User: A lone tryptophan sits on a strand in the binding site of this target, a DUF3793 domain-containing protein from Eubacteriales. How does a 64-residue minibinder meet it?

Target: MDSARERLERLLANHCAPVFCGQKTANLVAAPQELAPYLPEILMGSRICWVKLCGCRKYCHLLFYEKERMERYLAGEKHQDFLKAYGYEGGELSGKLQLLAERYERYQKRGGKFPHEIGLFLEYPLEDIEGFIVHQGRNALECGYWKVYGNVERAREVFRLYDGLRETLTAMVAAGFSLREGVAEAVWRMA

Starting binder: MRRYGVSPEDVDLELLAEIAPFAFASVLEEIDDFDDDDDEDLVELFERVLEEDEDLAEYWRRRR

Here is the predicted structure of the unmutated complex.
């Protein structure tokens, strides 16, 4: 029987390796509510922030993100135009994340449309987000961490990077290392 | 369509919500009285979404 802390570390290694290893703006995970209290301990000293997007009785949906990387990604001119078309004003990232969380929860409770702009927060290429919308998620050129409608070779490179990080983190945690130790190993291997 | 051997602990709601939101929404509309706190309902939802999204199903099998 794993402790609650160990269960949370396995969950994060399995689903959030890219963001924890500094290679993605954010990852989204659905976590049992009883595991959330262990987040401050696990995240102590890290650059990773989190926000709750949605919750029900048993699960909460958590977005883990690296603030500076996300701010840089969202600052692109076309990305800002896209966000403005979805009703996001300029200003602080915290305000954008609050609006995203409101829309995400409304969708999860079946009261609204899917917030496609979440793809920018997750560092998906804009071309692929737009292609996904146009094709309603069908006829993807490649499927991995997102559905690809544009540059397949670039996407495959990113998918291989993310797979390698996940493999390293999950193996380290399974062997009894902390998530922090696994992240250090994964980062070292990229160098 | 064969079942994918999914257990409740294997269900990746992030993958469903991020990558297959249209299939996810479509399957939810077909299921009366879905309880997202019920592990068996979650497994059924995940497997049905995989049945509807062949690109996702292929990715899931590779990932294991």
């Amino acid at each position: 029987m794993d402790s609650a802390r160990e269960r949370l570390e396995r969950l994060l290694a399995n689903h959030c390796a890219p963001v924890f290893c500094g290679q993605k703006t954010a990852n989204l995970v659905a976590a049992p509510q009883e595991l959330a209290p262990y987040l401050p301990e696990i995240l102590m000293g890290s650059r990773i922030c989190w926000v709750k997007l949605c919750g029900c009785r048993k699960y909460c949906h958590l977005l883990f993100y690296e603030k500076e990387r996300m701010e840089r990604y969202l600052a692109g001119e076309k990305h800002q135009d896209f966000l403005k078309a979805y009703g996001y004003e300029g200003g602080e990232l915290s305000g954008k994340l609050q609006l995203l969380a409101e829309r995400y929860e409304r969708y999860q409770k079946r009261g609204g449309k899917f917030p496609h702009e979440i793809g920018l927060f997750l560092e998906y290429p804009l071309e692929d987000i737009e292609g996904f919308i146009v094709h309603q998620g069908r006829n993807a050129l490649e499927c991995g961490y997102w559905k690809v409608y544009g540059n397949v070779e670039r996407a495959r490179e990113v998918f291989r990077l993310y797979d390698g990080l996940r493999e390293t983190l999950t193996a380290m945690v399974a062997a009894g290392f902390s998530l922090r130790e696994g992240v250090a190993e994964a980062v070292w291997r990229m160098a | 369509m064969r079942r994918y051997g999914v257990s409740p602990e294997d269900v990746d709601l992030e993958l469903l919500a991020e990558i297959a939101p249209f299939a996810f929404a479509s399957v939810l509309e077909e299921i009366d009285d879905f309880d997202d706190d019920d592990d068996e309902d979650l497994v059924e939802l995940f497997e049905r979404v995989l049945e509807e999204d062949e690109d996702l199903a292929e990715y899931w099998r590779r990932r294991r």

Reply: The binder's Ile19 rests against that residue, the target's Trp146, while an acidic binder loop meets the target's Arg57 and Lys58. All structures and binding changes here are computed, not measured. Each variant is compared with the template, the best design so far.

User: The binder's Leu42, in helix 3, lies against the target's Tyr59. Is predicted binding preserved, improved, or reduced following L42V?

Reply: Preserved, and the template stays. The shorter valine has no lasting contact, suggesting that this packing contributes little.

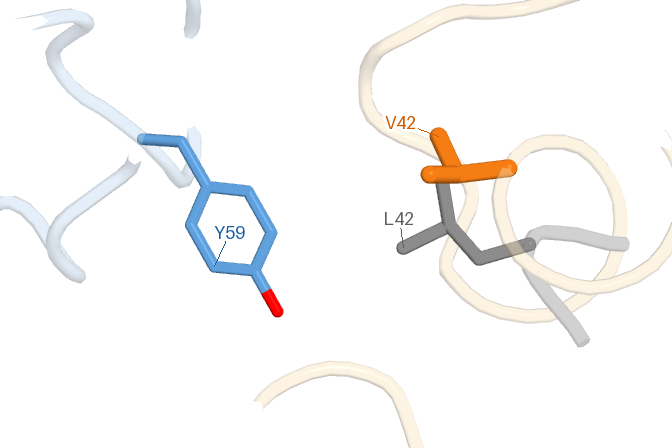
L42V beside Tyr59, with the old side chain gray, the new one orange and target residues blue. Only one of the repeated predictions is pictured each time, with dashes for its possible hydrogen bonds; the text goes by what most predictions agree on, which may be fewer bonds.

User: Binder Leu28 in helix 2 touches target Arg110, and binder Asp55 in helix 4 grazes target Asn139, Ala140 and Cys143. With L28W/D55Y, does the modelled binder hold on any differently?

Reply: Yes, it is predicted to lose hold, so both are dropped. No reliable bound arrangement emerges. Either bulky ring might be hard to accommodate.

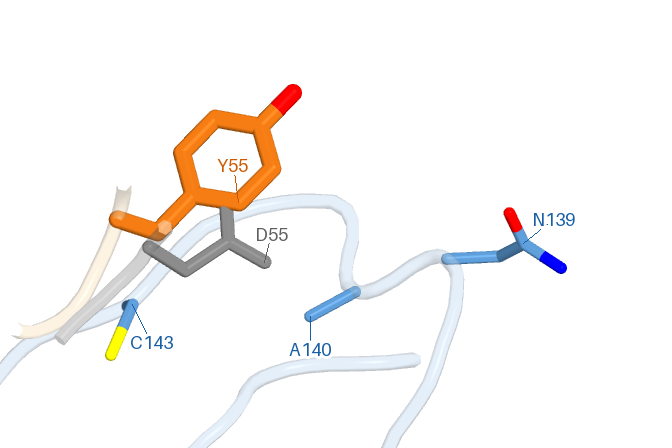
D55Y with the target's Asn139, Ala140 and Cys143.

User: The binder's Leu13, in helix 1, contacts target Ala30. Is computed binding lower or higher after L13Q?

Reply: Neither, so leucine stays. Glutamine touches the target's Ala30 and His61, and the position apparently tolerates a polar group.

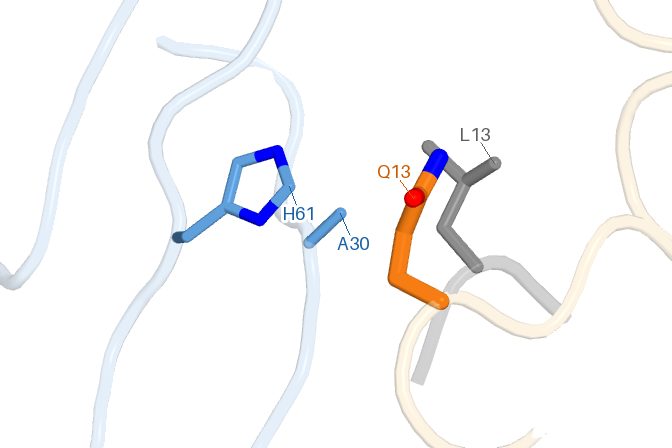
L13Q with the target's Ala30 and His61.

User: Along that helix, Glu18 leans on target Leu122. What happens to predicted binding when it changes together with Leu13, in L13W/E18Y?

Reply: It improves, and this becomes the template. Trp13 covers the target's Ala30 and His61, while Tyr18 settles against its Phe114, Gly119 and Tyr124. The rings probably bury more surface, though neither substitution can be credited alone.

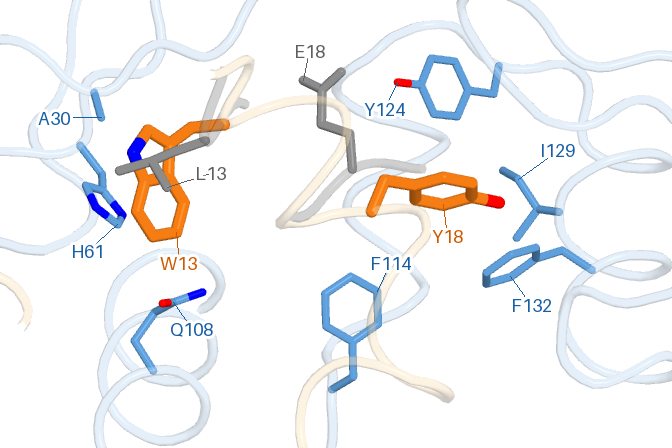
L13W/E18Y amid target residues including Ala30, His61, Phe114 and Tyr124.

User: The binder's terminal Arg64 sits near the like-charged target Arg166. Does R64K alter the predicted hold?

Reply: Not really, and the template is unchanged. Lysine finds no stable partner, and binder Leu42 leaves target Tyr59. This chain end probably matters little.

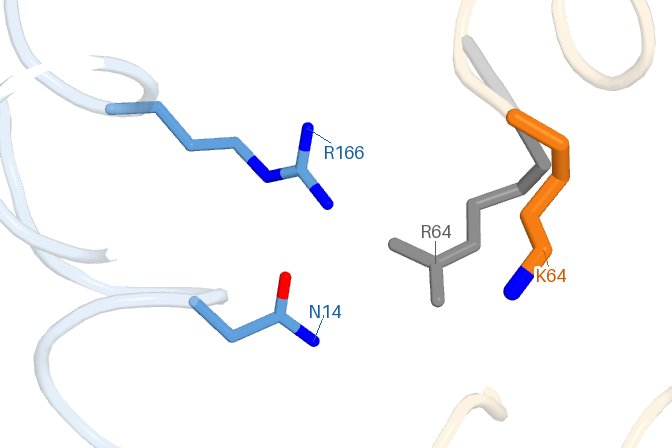
R64K with the target's Asn14 and Arg166.

User: Pro8, in a binder loop, has no persistent target contact. Is expected binding lower or higher after P8I?

Reply: Essentially the same, so proline remains. Isoleucine only brushes target Tyr59, probably burying too little to matter. Binder Arg63 also loses its hydrogen bond to target Asn14 and its packing against Arg166.

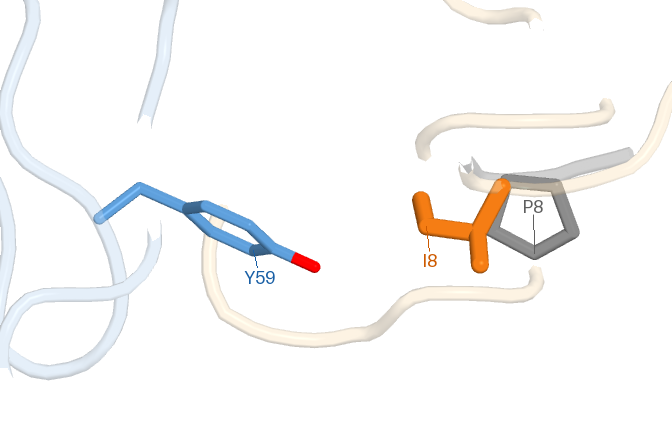
P8I with the target's Tyr59.

User: The binder's own Tyr59, in helix 4, rests on target Cys143 and Gly144. Is modelled binding preserved, improved, or reduced following Y59T?

Reply: Preserved, with no change of template. Threonine still touches Gly144 and hydrogen-bonds to the Cys143 backbone. Elsewhere in the binder, Trp13 gains contacts and Arg63 loses some, so the changes may cancel.

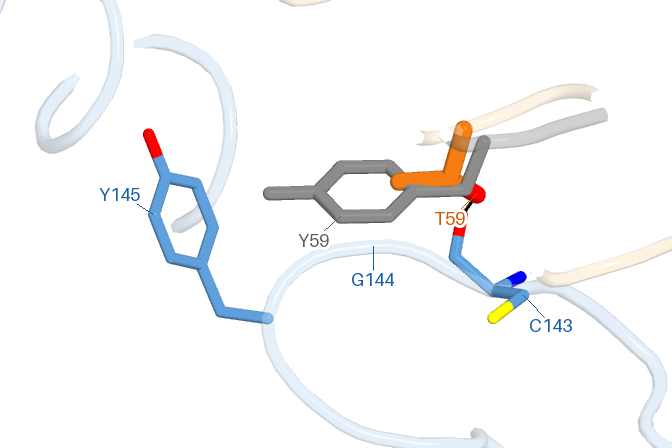
Y59T with the target's Cys143, Gly144 and Tyr145.

User: Binder Glu14, in helix 1, forms a salt bridge with target Lys24, hydrogen-bonds to Asn27, Tyr124 and the Leu28 backbone, and lies against Leu28 and Leu122. With E14V, is the computed hold any different?

Reply: Not really, and glutamate stays. Valine keeps only the packing with target Leu28. Binder Asp55 gains a hydrogen bond to target Ala140, while binder Glu9 loses one to target His15. Glutamate's polar network may only just repay the cost of taking its charge out of water.

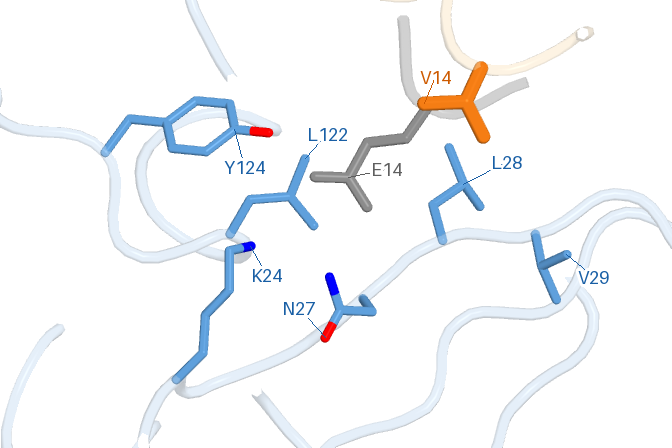
E14V with target residues including Lys24, Asn27, Leu28 and Tyr124.

User: Asp37, in the binder's acidic loop, pairs with target Arg57's charge and hydrogen-bonds to the backbone of Arg57 and Lys58. Is predicted binding lower or higher after D37L?

Reply: Higher, and Leu37 joins the template. It merely skims the target's Lys58 and Tyr59, so local contacts don't explain the gain. The binder may seat better elsewhere: its Glu9 gains a salt bridge to target Arg10, its Val11 backbone bonds to target His15, and its Trp13 reaches target Leu28.

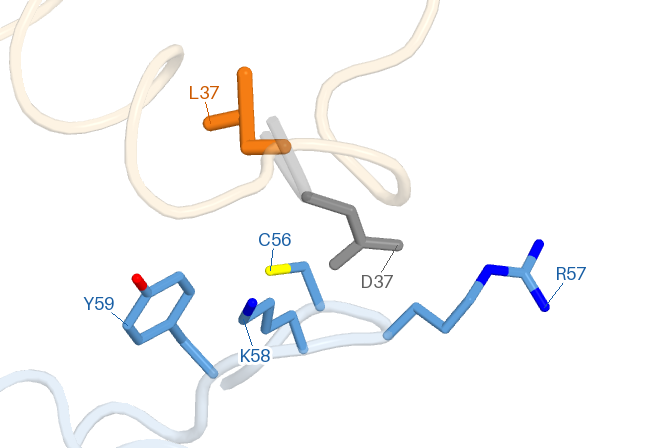
D37L with the target's Cys56, Arg57, Lys58 and Tyr59.

User: Binder Ala25, in helix 2, just reaches target Tyr107. Is computed binding preserved, improved, or reduced following A25Q?

Reply: Improved, and it is carried forward. Glutamine lies along Tyr107 and hydrogen-bonds to the target backbone at Tyr107 and Gly112. Its length and amide probably let it engage polar groups that alanine cannot.

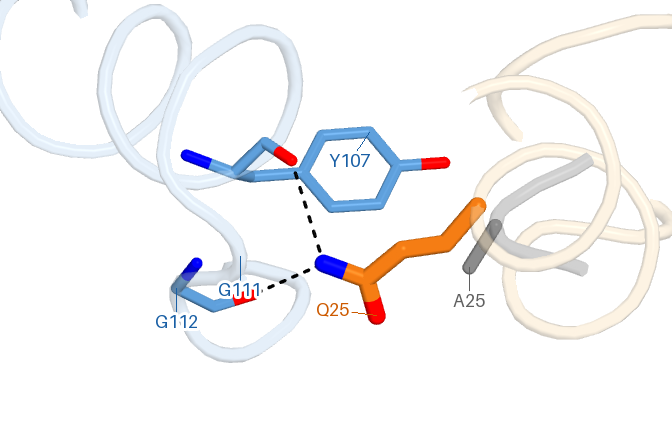
A25Q with the target's Tyr107, Gly111 and Gly112.

User: The binder's Tyr18 now nestles among target Phe114, Ile118, Gly119 and Tyr124. If we swap in Y18D, does the predicted grip change?

Reply: Not appreciably, so tyrosine stays. Aspartate hydrogen-bonds to target Tyr104 and touches Leu122, while binder Glu14, Ala17 and Pro21 lose contacts. The new bond may offset lost packing, and a ring appears not to be essential here.

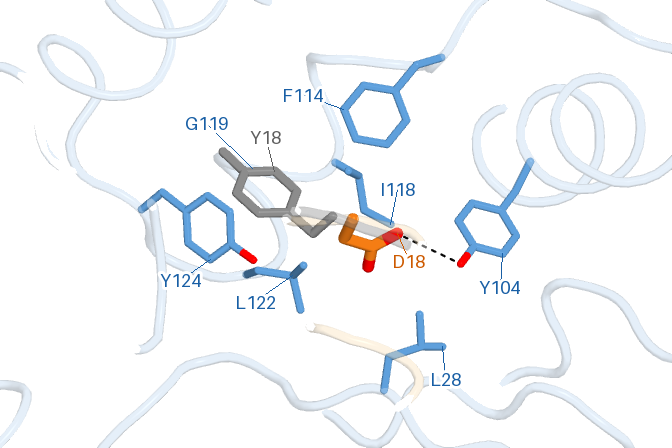
Y18D with target residues including Tyr104, Phe114, Leu122 and Tyr124.

User: Binder Phe22, in helix 2, meets target Phe132 and Gln136, and binder Arg63, in helix 4, is near target Arg166. Is modelled binding lower or higher after F22M/R63D?

Reply: Lower, so the template stands. Methionine keeps those partners and adds target His116 and Ile133, and Asp63 forms a salt bridge with Arg166. However, helix 1 contacts shift, with binder Trp13, Ala17 and Tyr18 leaving target Val29, Tyr104 and Phe114, respectively. That may outweigh the gains, but the substitutions' effects can't be separated.

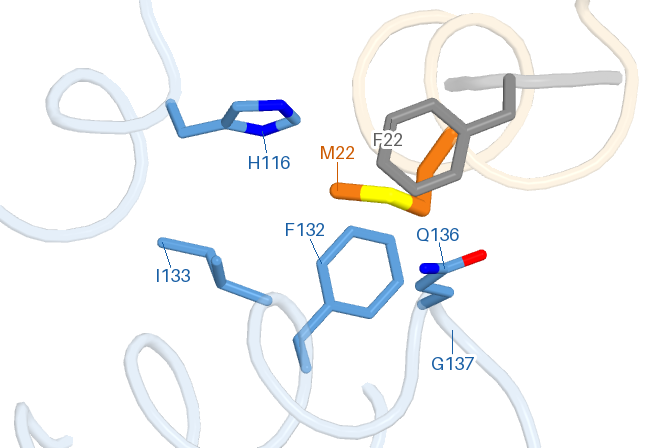
F22M with target residues including His116, Phe132, Ile133 and Gln136.

User: The binder's loop residue Val11 hydrogen-bonds through its backbone to target His15. Is expected binding preserved, improved, or reduced following V11S?

Reply: Reduced, so valine is kept. Serine loses the bond and hardly meets His15, and binder Trp13 parts from target Leu28 and Tyr104. Branched valine may hold the loop in a shape that positions both its backbone and the following helix.

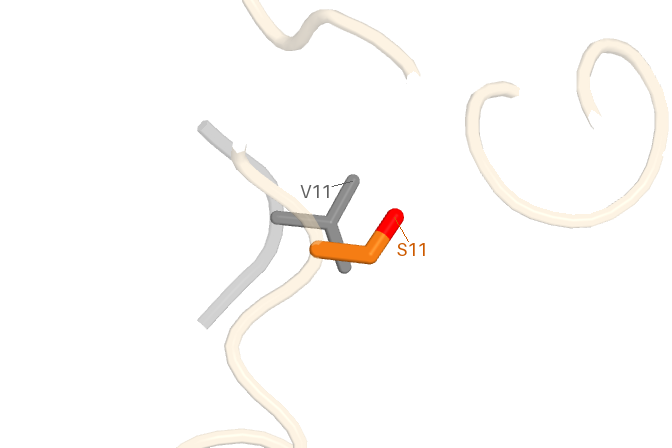
V11S, with no target residue near enough to draw.

User: Binder Leu15, in helix 1, touches target Tyr145. Binder Pro21, in helix 2, contacts target Tyr107, Phe114 and Phe132, with a backbone hydrogen bond to Tyr107. Does L15Q/P21A change the computed hold?

Reply: Not really, and neither is adopted. Gln15 grazes target Gly144, while Ala21 retains Phe114 and Phe132. Binder Gln25 loses its hydrogen bonds, but added packing by binder Phe22 and Phe34 may compensate.

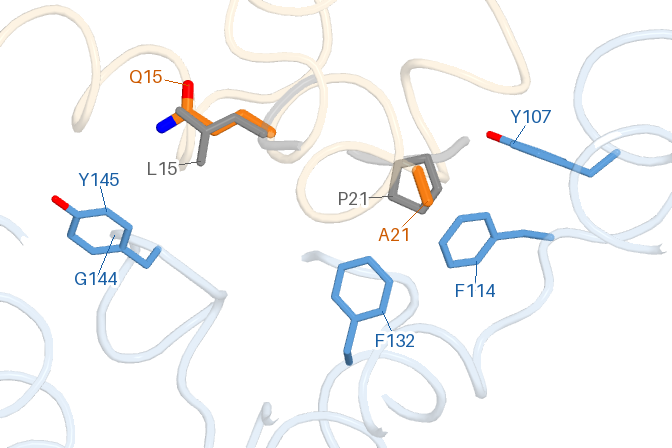
L15Q/P21A with the target's Tyr107, Phe114, Phe132, Gly144 and Tyr145.

User: Back at binder Tyr18, in its pocket by target Phe114 and Tyr124, is predicted binding lower or higher after Y18W?

Reply: Lower, so tyrosine remains. Tryptophan keeps the same neighbours and adds target His116, Ile129 and Phe132. Yet binder Ala17 leaves target Tyr104, Ile19 leaves target Trp146, and Pro21 loses its bond to target Tyr107. Since small aspartate is tolerated, the larger ring may be prying adjacent residues away.

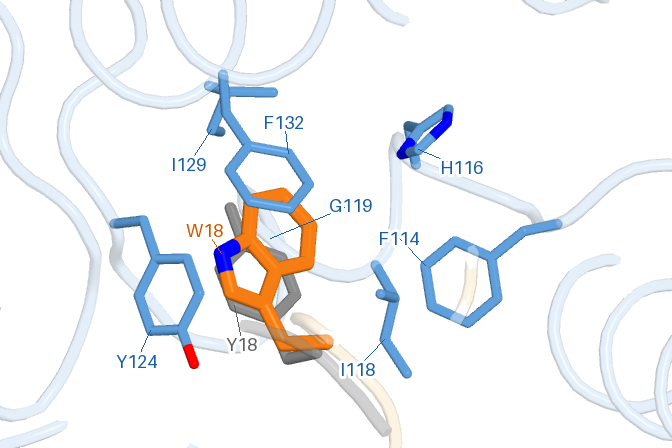
Y18W with target residues including Phe114, His116, Tyr124 and Phe132.

User: In the binder's loops, Glu9 forms a salt bridge with target Arg10 and backbone bonds to Asn14 and His15, while Phe34 rests on target Cys56, His61 and Lys109. Is modelled binding preserved, improved, or reduced following E9R/F34Y?

Reply: Reduced, and the pair is discarded. Arg9 keeps only the His15 bond, and Tyr34 trades His61 packing for a hydrogen bond to target Gln108. Reversing the charge near Arg10 is a plausible cause, though it isn't tested alone.

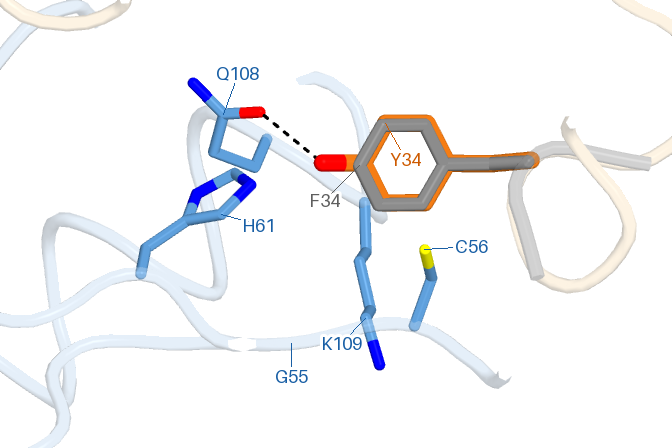
F34Y with target residues including Cys56, His61, Gln108 and Lys109.

User: Binder Ile19, in helix 1, sits against target Trp146 and Lys147. With I19V, does the modelled binder hold on any differently?

Reply: Yes, it is predicted to hold on far better, making this the template. Valine touches Lys147 and hydrogen-bonds to it through the binder backbone. Binder Tyr18 now reaches target Leu122 and Trp146, and binder Trp13 bonds to target Gln108. Trimming a methyl group probably lets the helix settle closer.

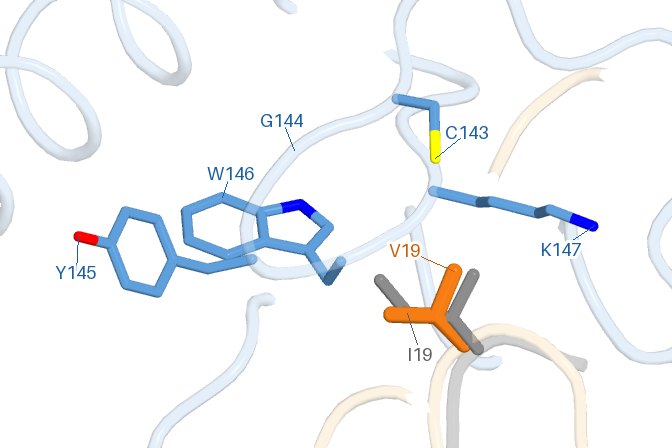
I19V with target residues including Tyr145, Trp146 and Lys147.

User: Which design comes out best overall?

Reply: The one carrying L13W/E18Y/I19V/A25Q/D37L, predicted to bind far better than the start, with a confidently modelled interface.

Its sequence: MRRYGVSPEDVDWELLAYVAPFAFQSVLEEIDDFDDLDDEDLVELFERVLEEDEDLAEYWRRRR

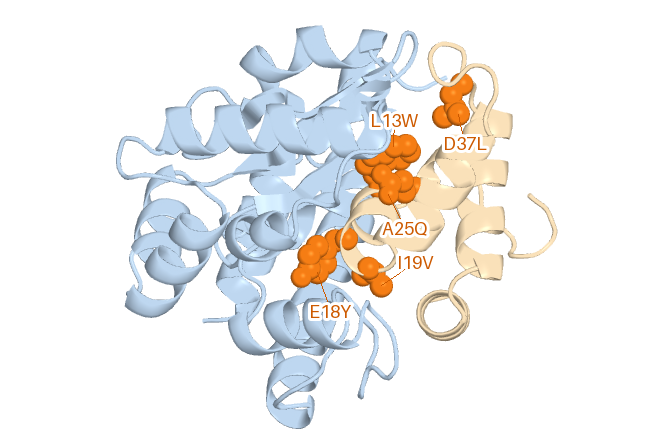
The final complex, with the target pale blue, the binder pale orange and side chains that differ from the start as orange spheres.

User: What does this target want from a binder?

Reply: The predictions favor a closely seated helix 1, with compact valine at binder position 19 beside target Lys147. Tryptophan at 13 and tyrosine at 18 help as a pair, although 18 also accepts aspartate. In helix 2, they favor glutamine at 25 to reach the target backbone, with Phe22 retained against target Phe132. In the binder's loops, they favor valine at 11 and leucine over aspartate at 37. Binder positions 8, 14, 42, 59 and 64 tolerate the substitutions tried.

They disfavor tryptophan at 18, serine at 11, and the combinations L28W/D55Y, F22M/R63D and E9R/F34Y. Extra contacts at one position seem to matter less than how well the rest of the binder settles around it.